The starting design was a 63-residue minibinder with two helices, modelled against RNA polymerase subunit sigma-24 from Bacillota. All structures and outcomes described here came from computation, and no affinity was measured.

Target sequence: MKGGKVVKTAVFKNIQMERKMDLALLAKNGDKEAFSSLIQENKRNLYRVAKGILHHEADVEDAIQITILKAYENISKLRVADYFKTWLIRILINECKSMLRKRYRTVYLDNSNHETASVEDTYENLELQEALYSLKEKLRIVTVLFYYEDLSTKEIAKILSIPEGTVRSRLSKARILLQIKLSEIRKEQ

Starting binder sequence: MKRKKKIKRILMKFIRSYFKIWAELEEEKDSTGSSEEKEEISKKIEFVVEMIDELMKLYFKLD

Folding the sequences together gives this model.
């Protein structure tokens, strides 16, 4: 009984992986329906990653739209060794960085642009999300990729083009800062 | 929807508990002079950090 259930699950996963590879090959060769299907399969992940990195919903929407456009323009360059999801996330991260740089310049030029989110809401997950948003960009990006997308430190290093040791040290620092922030929220109890 | 919020609340309680344990273990490691005791504490820290990581991955998967 136990062996039969496990074997069926493993076969199902292999079939899904083969179907995803087929869609990527079709999209590489200009199949617009295959490309659209790949995007729909990854749209929630794109949104989650962008939302974890960017502060404004309009920027999230813009980053996703630009990412989809750039993915469409460059899908023919996707290598067989690269998985579509991680390739797509790399494009998204670059757009998120661009959005953050634009916001920094805008805020610097216009000091009245500090929007304060309402905190009277009683959403319980706000504690961890607030702590995440308090991280600086470099720490926040590795934290989102590691915890939201369950990517290994090696995979994150390839996506960000940094040494794996740098990913590990950023995650270590992020954990310390998250611990401190969560302790501060609890004090206000 | 309400079930997800309840599960996330429970996960958050465990996450906070493991962060507290981690801070206590780091303080204990800093205060001991024995190289042998530091190694034992370091193994406990590795386990606690691993638990924090897995709990946080579960937490965000429910988003």
């Amino acid at each position: 009984m136990k062996g039969g259930k496990v074997v069926k699950t493993a076969v199902f996963k292999n079939i899904q992986m083969e179907r995803k590879m087929d869609l990527a090959l079709l999209a590489k060769n200009g199949d617009k329906e295959a490309f659209s299907s790949l995007i729909q399969e990854n749209k929630r992940n794109l949104y989650r990653v962008a939302k974890g990195i960017l502060h404004h919903e309009a920027d999230v929407e813009d980053a996703i739209q630009i990412t989809i456009l750039k993915a469409y323009e460059n899908i023919s360059k996707l290598r067989v060794a690269d998985y579509f999801k991680t390739w797509l996330i790399r494009i998204l991260i670059n757009e998120c960085k661009s959005m953050l740089r634009k916001r920094y310049r805008t805020v610097y030029l216009d000091n009245s642009n500090h929007e304060t989110a309402s905190v009277e809401d009683t959403y319980e997950n706000l504690e961890l999300q607030e702590a995440l948003y308090s991280l600086k960009e470099k720490l926040r990006i590795v934290t989102v990729l590691f915890y939201y997308e369950d990517l290994s430190t090696k995979e994150i290093a390839k996506i960000l083009s940094i040494p794996e040791g740098t990913v590990r040290s950023r995650l270590s620092k992020a954990r310390i800062l998250l611990q401190i922030k969560l302790s501060e929220i609890r004090k206000e109890q | 929807m309400k079930r997800k919020k309840k599960i996330k609340r429970i996960l958050m309680k465990f996450i906070r508990s493991y962060f507290k344990i981690w801070a206590e273990l780091e303080e204990e490691k800093d205060s001991t002079g024995s190289s042998e005791e530091k190694e034992e504490i370091s193994k406990k820290i590795e386990f606690v950090v691993e638990m924090i990581d897995e709990l946080m991955k579960l937490y965000f998967k429910l988003d």

On the binder's first helix, M12, F19 and W22 lay along a surface formed by target L128, R175, I176, Q179 and L182, while R9 and R16 made salt bridges with target E124 and E127, respectively. On the second helix, binder M56, Y59 and F60 gathered around target L128, and D53 and K57 paired with target R175 and D150 beside F146 and Y147. Each mutant was compared with the baseline, meaning the best design up to that point. Substituted positions always refer to the binder.

## Mutant 1

The binder was changed from D to W at position 53, and predicted binding was severely impaired. D53 had packed against target F146 and Y147, hydrogen-bonded to Y147 and formed a salt bridge with R175. The mutant could not be placed reliably on the target. A bulky, uncharged indole was probably a poor replacement for a small carboxylate suited to both polar partners.

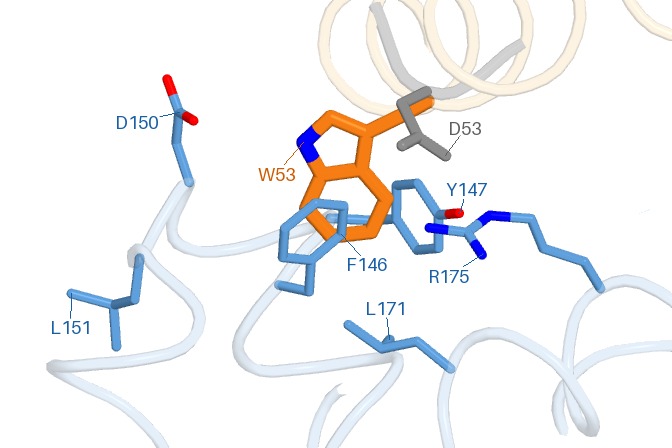
D to W at position 53, overlaid on the earlier pose near target F146, Y147 and R175, with the old side chain gray, the new one orange and target residues blue. Throughout, dashed lines are the polar contacts of just the one model drawn; only those that persist from model to model count as bonds in the text.

## Mutant 2

With F to L at position 19, V to A at 49 and F to Y at 60, binding was expected to deteriorate sharply. No dependable pose emerged. F19 had rested on target Q179 and L182, V49 on R175, and F60 among L128, Y147 and Y148. Two side chains shrank and the third brought a hydroxyl to a largely hydrophobic site, but their effects could not be separated.

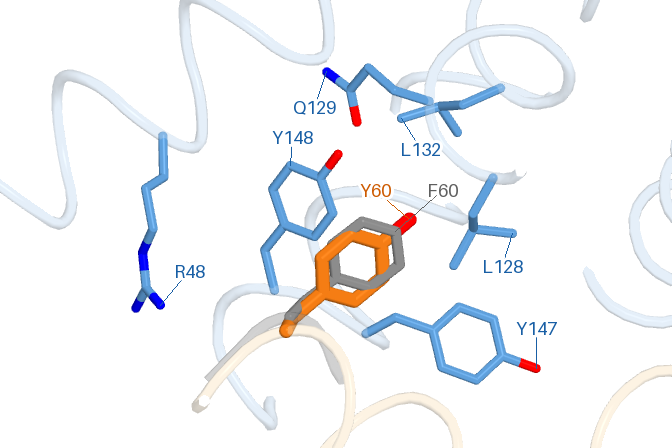
F to Y at position 60, with target R48, L128, L132, Y147 and Y148.

## Mutant 3

The binder carrying F to W at position 19, D to K at 53 and F to Y at 60 fell far short of the baseline in predicted binding. Its placement was uncertain. Lysine replaced the acidic partner of target R175 with a like charge, a plausible liability, although the enlarged aromatics could also have contributed.

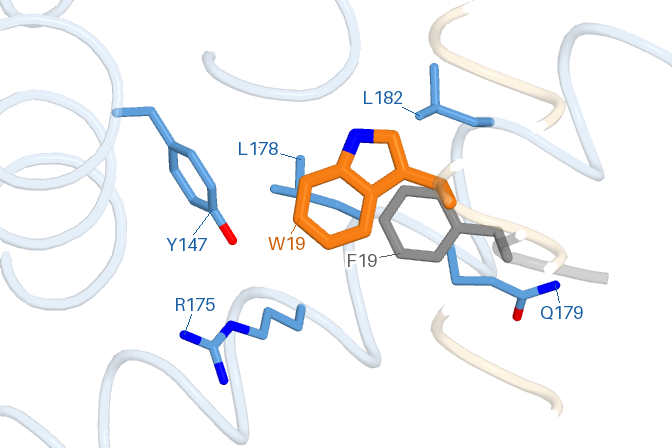
F to W at position 19, with target R175, L178, Q179 and L182.

## Mutant 4

After K to L at position 57, the predicted affinity was lower. Leucine still packed on target Y147 and D150, but the salt bridge to D150 and the contact with F146 were gone. A new contact between binder A23 and target Q179 did not compensate. Lysine probably suited the site by offering both a hydrocarbon stem for the aromatics and a charged tip for the aspartate.

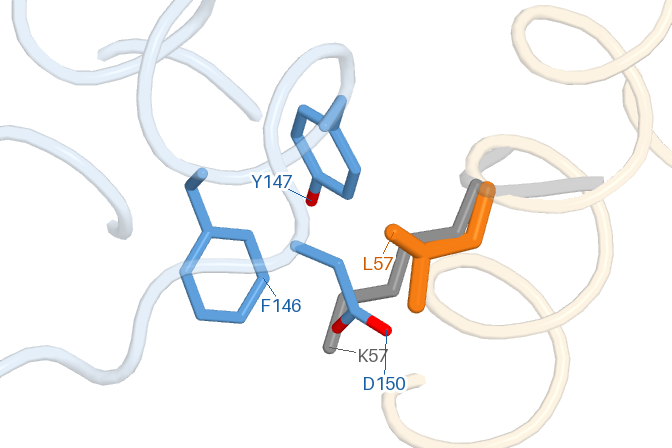
K to L at position 57, with target F146, Y147 and D150.

## Mutant 5

Computed against the baseline, R to N at position 16, F to Y at 19 and F to E at 60 were strongly negative for binding. The model gave no trustworthy arrangement. R16 had reached target E127, R186 and the backbone of L182, a span that asparagine was probably too short to cover. Glutamate also put a charge where F60 had packed among hydrophobic groups. No substitution could be blamed alone.

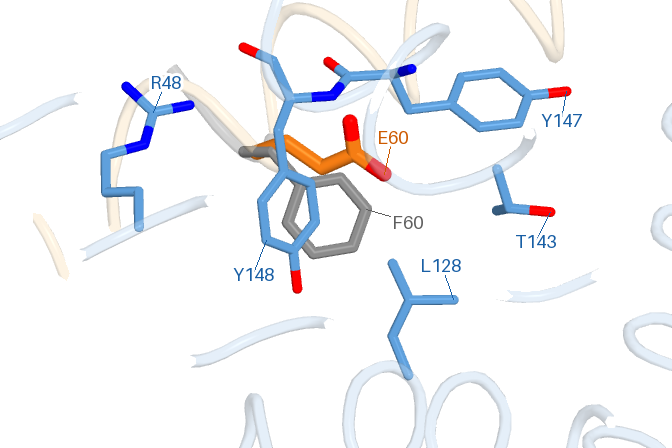
F to E at position 60, overlaid on the earlier pose near target L128, Y147 and Y148.

## Mutant 6

Substituting Y to L at position 59 greatly impaired modelled binding. Leucine kept the contact with target L128 but lacked the tyrosine's hydrogen bond to the N125 backbone, and binder F19 lost its packing on target L182. Hydrophobicity alone was apparently insufficient here, leaving the ring, its hydroxyl or both as the missing feature.

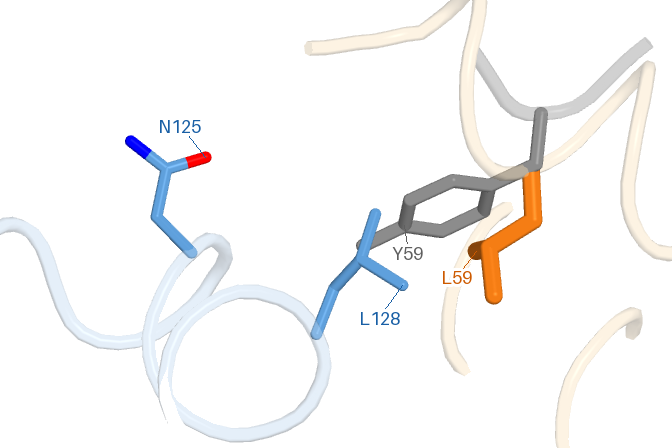
Y to L at position 59, with target N125 and L128.

## Mutant 7

For the mutant with F to E at position 19, predicted binding deteriorated greatly. No convincing complex was obtained. The phenyl ring had covered target Q179 and L182, and a carboxylate there would probably have shed water without finding adequate polar partners.

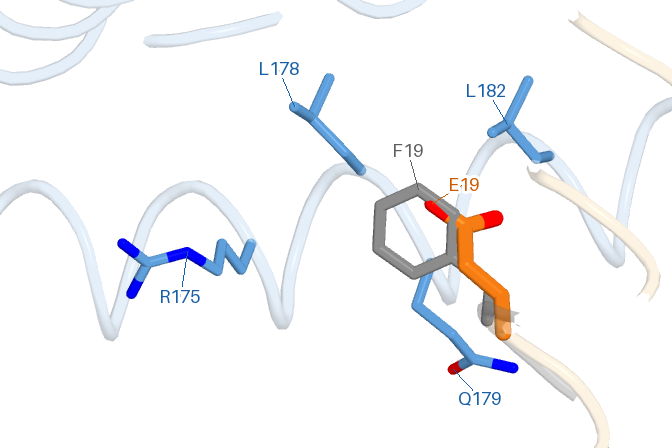
F to E at position 19, overlaid on the earlier pose near target L178, Q179 and L182.

## Mutant 8

The binder carrying Y to Q at position 59 was predicted to bind far less well than the baseline. It adopted a different pose, in which Q59 hydrogen-bonded to target R175 instead of meeting N125 and L128. Hydrogen-bonding capacity without a ring did not seem to hold the original arrangement.

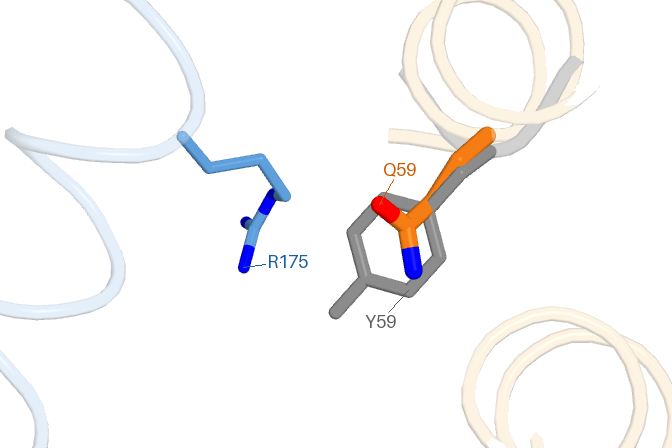
Y to Q at position 59, with the old binder overlaid on the new pose near target R175.

## Mutant 9

After K to L at position 4, K to F at 5 and F to L at 19, the computed affinity was much lower. Position 4 made no lasting target contact in either form, and position 5 lost only a faint touch on target Y123. L19 retained target Q179 but no longer reached L182. That loss was the likeliest cause, though it was not tested alone.

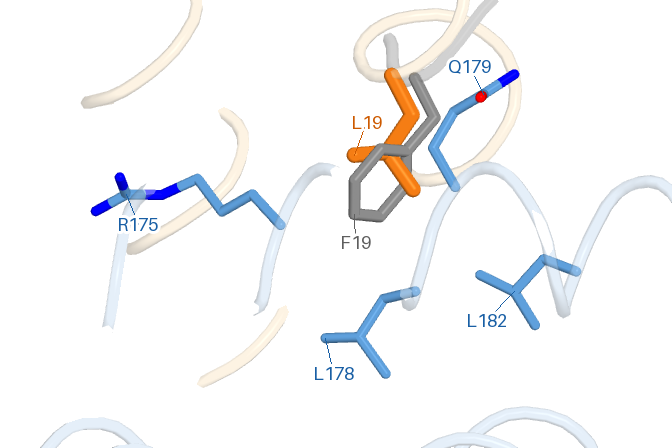
F to L at position 19, with target L178, Q179 and L182.

## Mutant 10

Relative to the baseline, W to F at position 22 was computed to be positive for binding. Phenylalanine kept the tryptophan's packing on target R175, I176 and Q179, while binder F19 gained target L178 and binder A23 gained Q179. The smaller ring may have let the first helix settle closer. This mutant became the baseline.

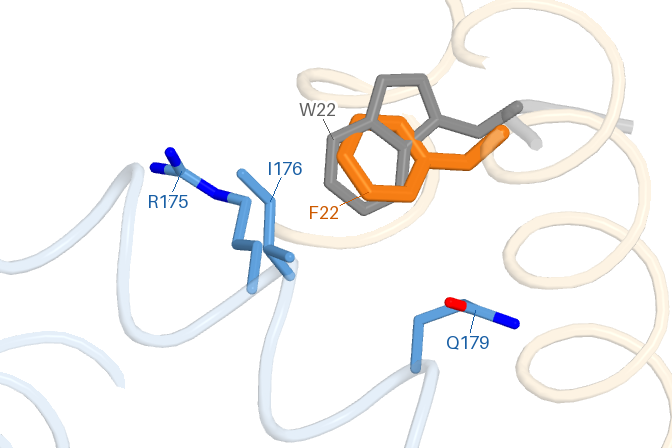
W to F at position 22, with target R175, I176 and Q179.

## Mutant 11

The binder was changed from R to A at position 9, M to P at 12 and K to F at 57, with severe impairment of predicted binding. R9, which only grazed target E124 in the new baseline, lost that contact as alanine. P12 gave up methionine's packing on target L128 and L182, merely brushed N125, and may have distorted the helix. F57 kept target F146 and Y147 but lost D150. The damage could not be apportioned.

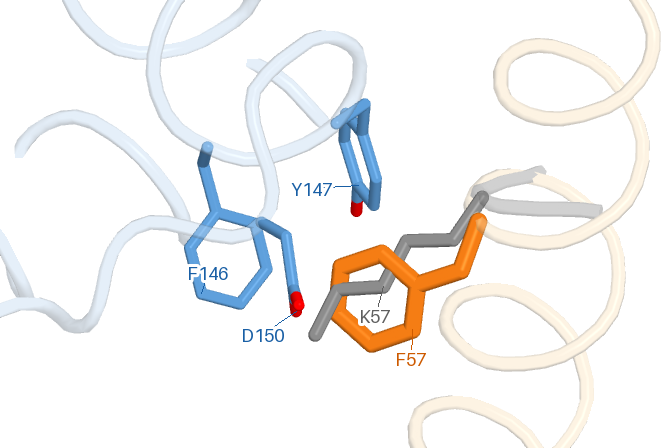
K to F at position 57, with target F146, Y147 and D150.

## Mutant 12

With Y to D at position 59, binding was expected to weaken. The baseline tyrosine had packed on target L128, by now without its hydrogen bond. Aspartate instead formed a salt bridge with target R175 in an altered pose. As with glutamine, a new polar contact apparently failed to replace the ring's packing.

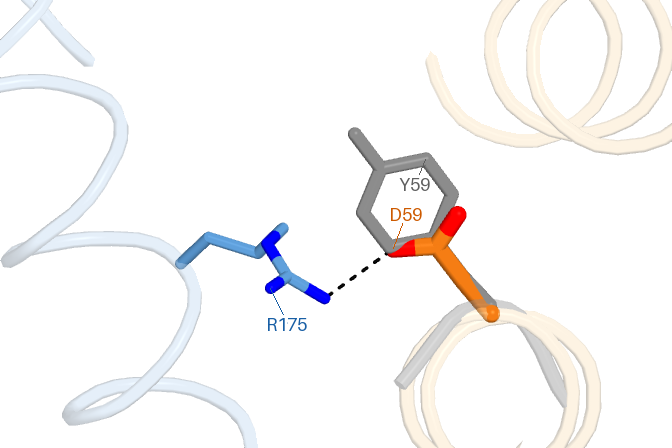
Y to D at position 59, with the old binder overlaid on the new pose near target R175.

## Mutant 13

The binder carrying R to K at position 9 roughly matched the baseline in predicted binding. Both side chains were positive and made only marginal contact with target E124, so the exchange probably altered little. R9 was retained.

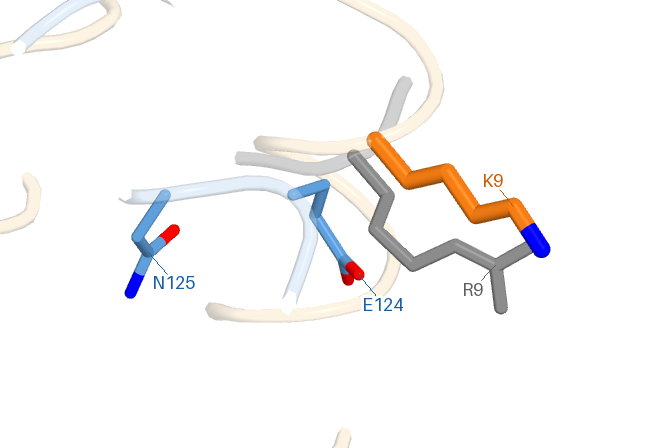
R to K at position 9, with target E124 and N125.

## Mutant 14

After R to K at position 9, R to Y at 16 and F to A at 60, the predicted affinity was far lower. No reliable pose was found. K9 had been neutral alone, which pointed to the other sites. Tyrosine could not reproduce the baseline R16 salt bridges to target E124 and E127, and alanine removed a ring that had packed on L128, L132, Y147 and Y148.

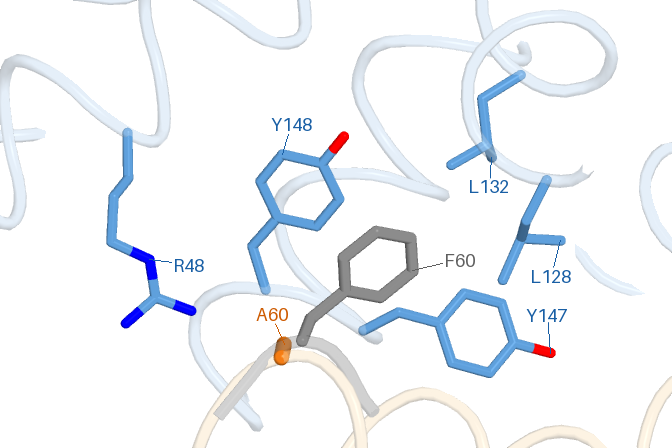
F to A at position 60, overlaid on the earlier pose near target L128, L132, Y147 and Y148.

## Mutant 15

Compared with the baseline, R to Y at position 16, A to G at 23 and Y to F at 59 gave a favorable computed outcome for binding. Y16 traded the salt bridges for a hydrogen bond to target E127 and packing on E127, L182 and R186. G23 scarcely reached target Q179, where alanine had packed, while F59 extended its packing from L128 to E124 and N125. Binder K8 gained a hydrogen bond to target N125, and binder M12 lost target L182.

Broader aromatic packing may have explained the gain, but no substitution was isolated. The result did suggest that the hydroxyl at 59 was dispensable and that A60 had been the main liability in mutant 14. All three substitutions entered the baseline.

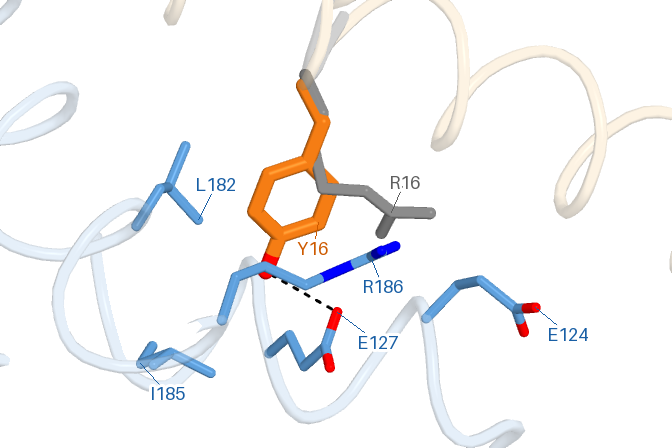
R to Y at position 16, with target E124, E127, L182 and R186.

## Mutant 16

The binder was changed from G to Q at position 23, V to T at 49 and M to I at 56, and predicted binding was impaired. Q23 packed on and hydrogen-bonded to target Q179, T49 kept R175, and I56 kept L128 and Y147. Binder K61 also gained a salt bridge with target D150. However, binder M12, F19 and F22 lost target E124, L178 and R175, respectively. Looser packing along the first helix may have outweighed the new polar bonds, though the responsible substitution remained unclear.

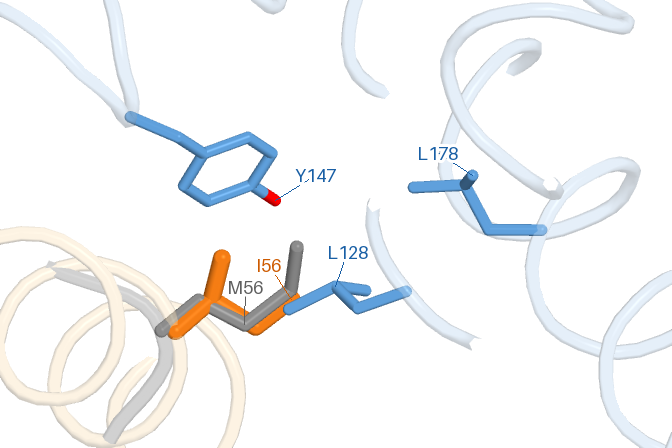
M to I at position 56, with target L128, Y147 and L178.

## Final design and target preferences

The best design overall was mutant 15, which differed from the start by Y16, F22, G23 and F59. It had a confidently modelled interface and better predicted binding than the starting design.

Final binder sequence: MKRKKKIKRILMKFIYSYFKIFGELEEEKDSTGSSEEKEEISKKIEFVVEMIDELMKLFFKLD

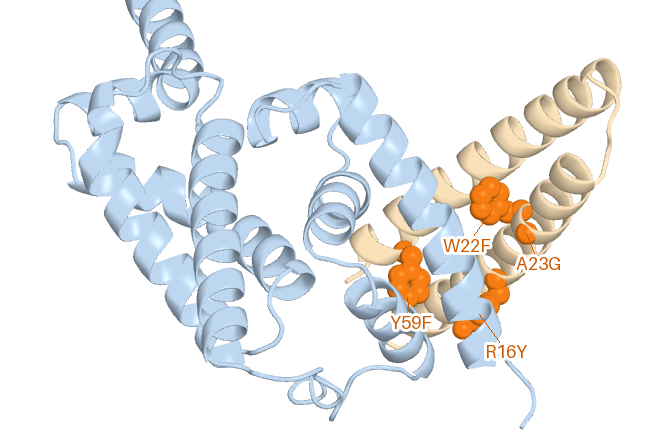
The final complex, with the target pale blue, the binder pale orange and side chains that differ from the start as orange spheres.

The predictions favored a hydrophobic, largely aromatic binder face with well-placed charges. On the first helix, this meant F19 against target L178, Q179 and L182, and F rather than W at 22 against R175 and I176. M12 on target L128 and Y16 near E127 and L182 belonged to the best combination, although neither was tested alone. On the second helix, the predictions favored a ring at 59 over target L128, a small acid at 53 for R175 and Y147, and lysine at 57 for D150. Every mutant that replaced F60, which packed among target L128, L132, Y147 and Y148, fared much worse, though always with other substitutions present.

Position 9 accepted either R or K. The choices to avoid, according to the predictions, were an acid at 19, bulk at 53, loss of the positive charge at 57 and non-aromatic residues at 59, along with, less certainly, proline at 12 and new polar contacts gained at the expense of packing.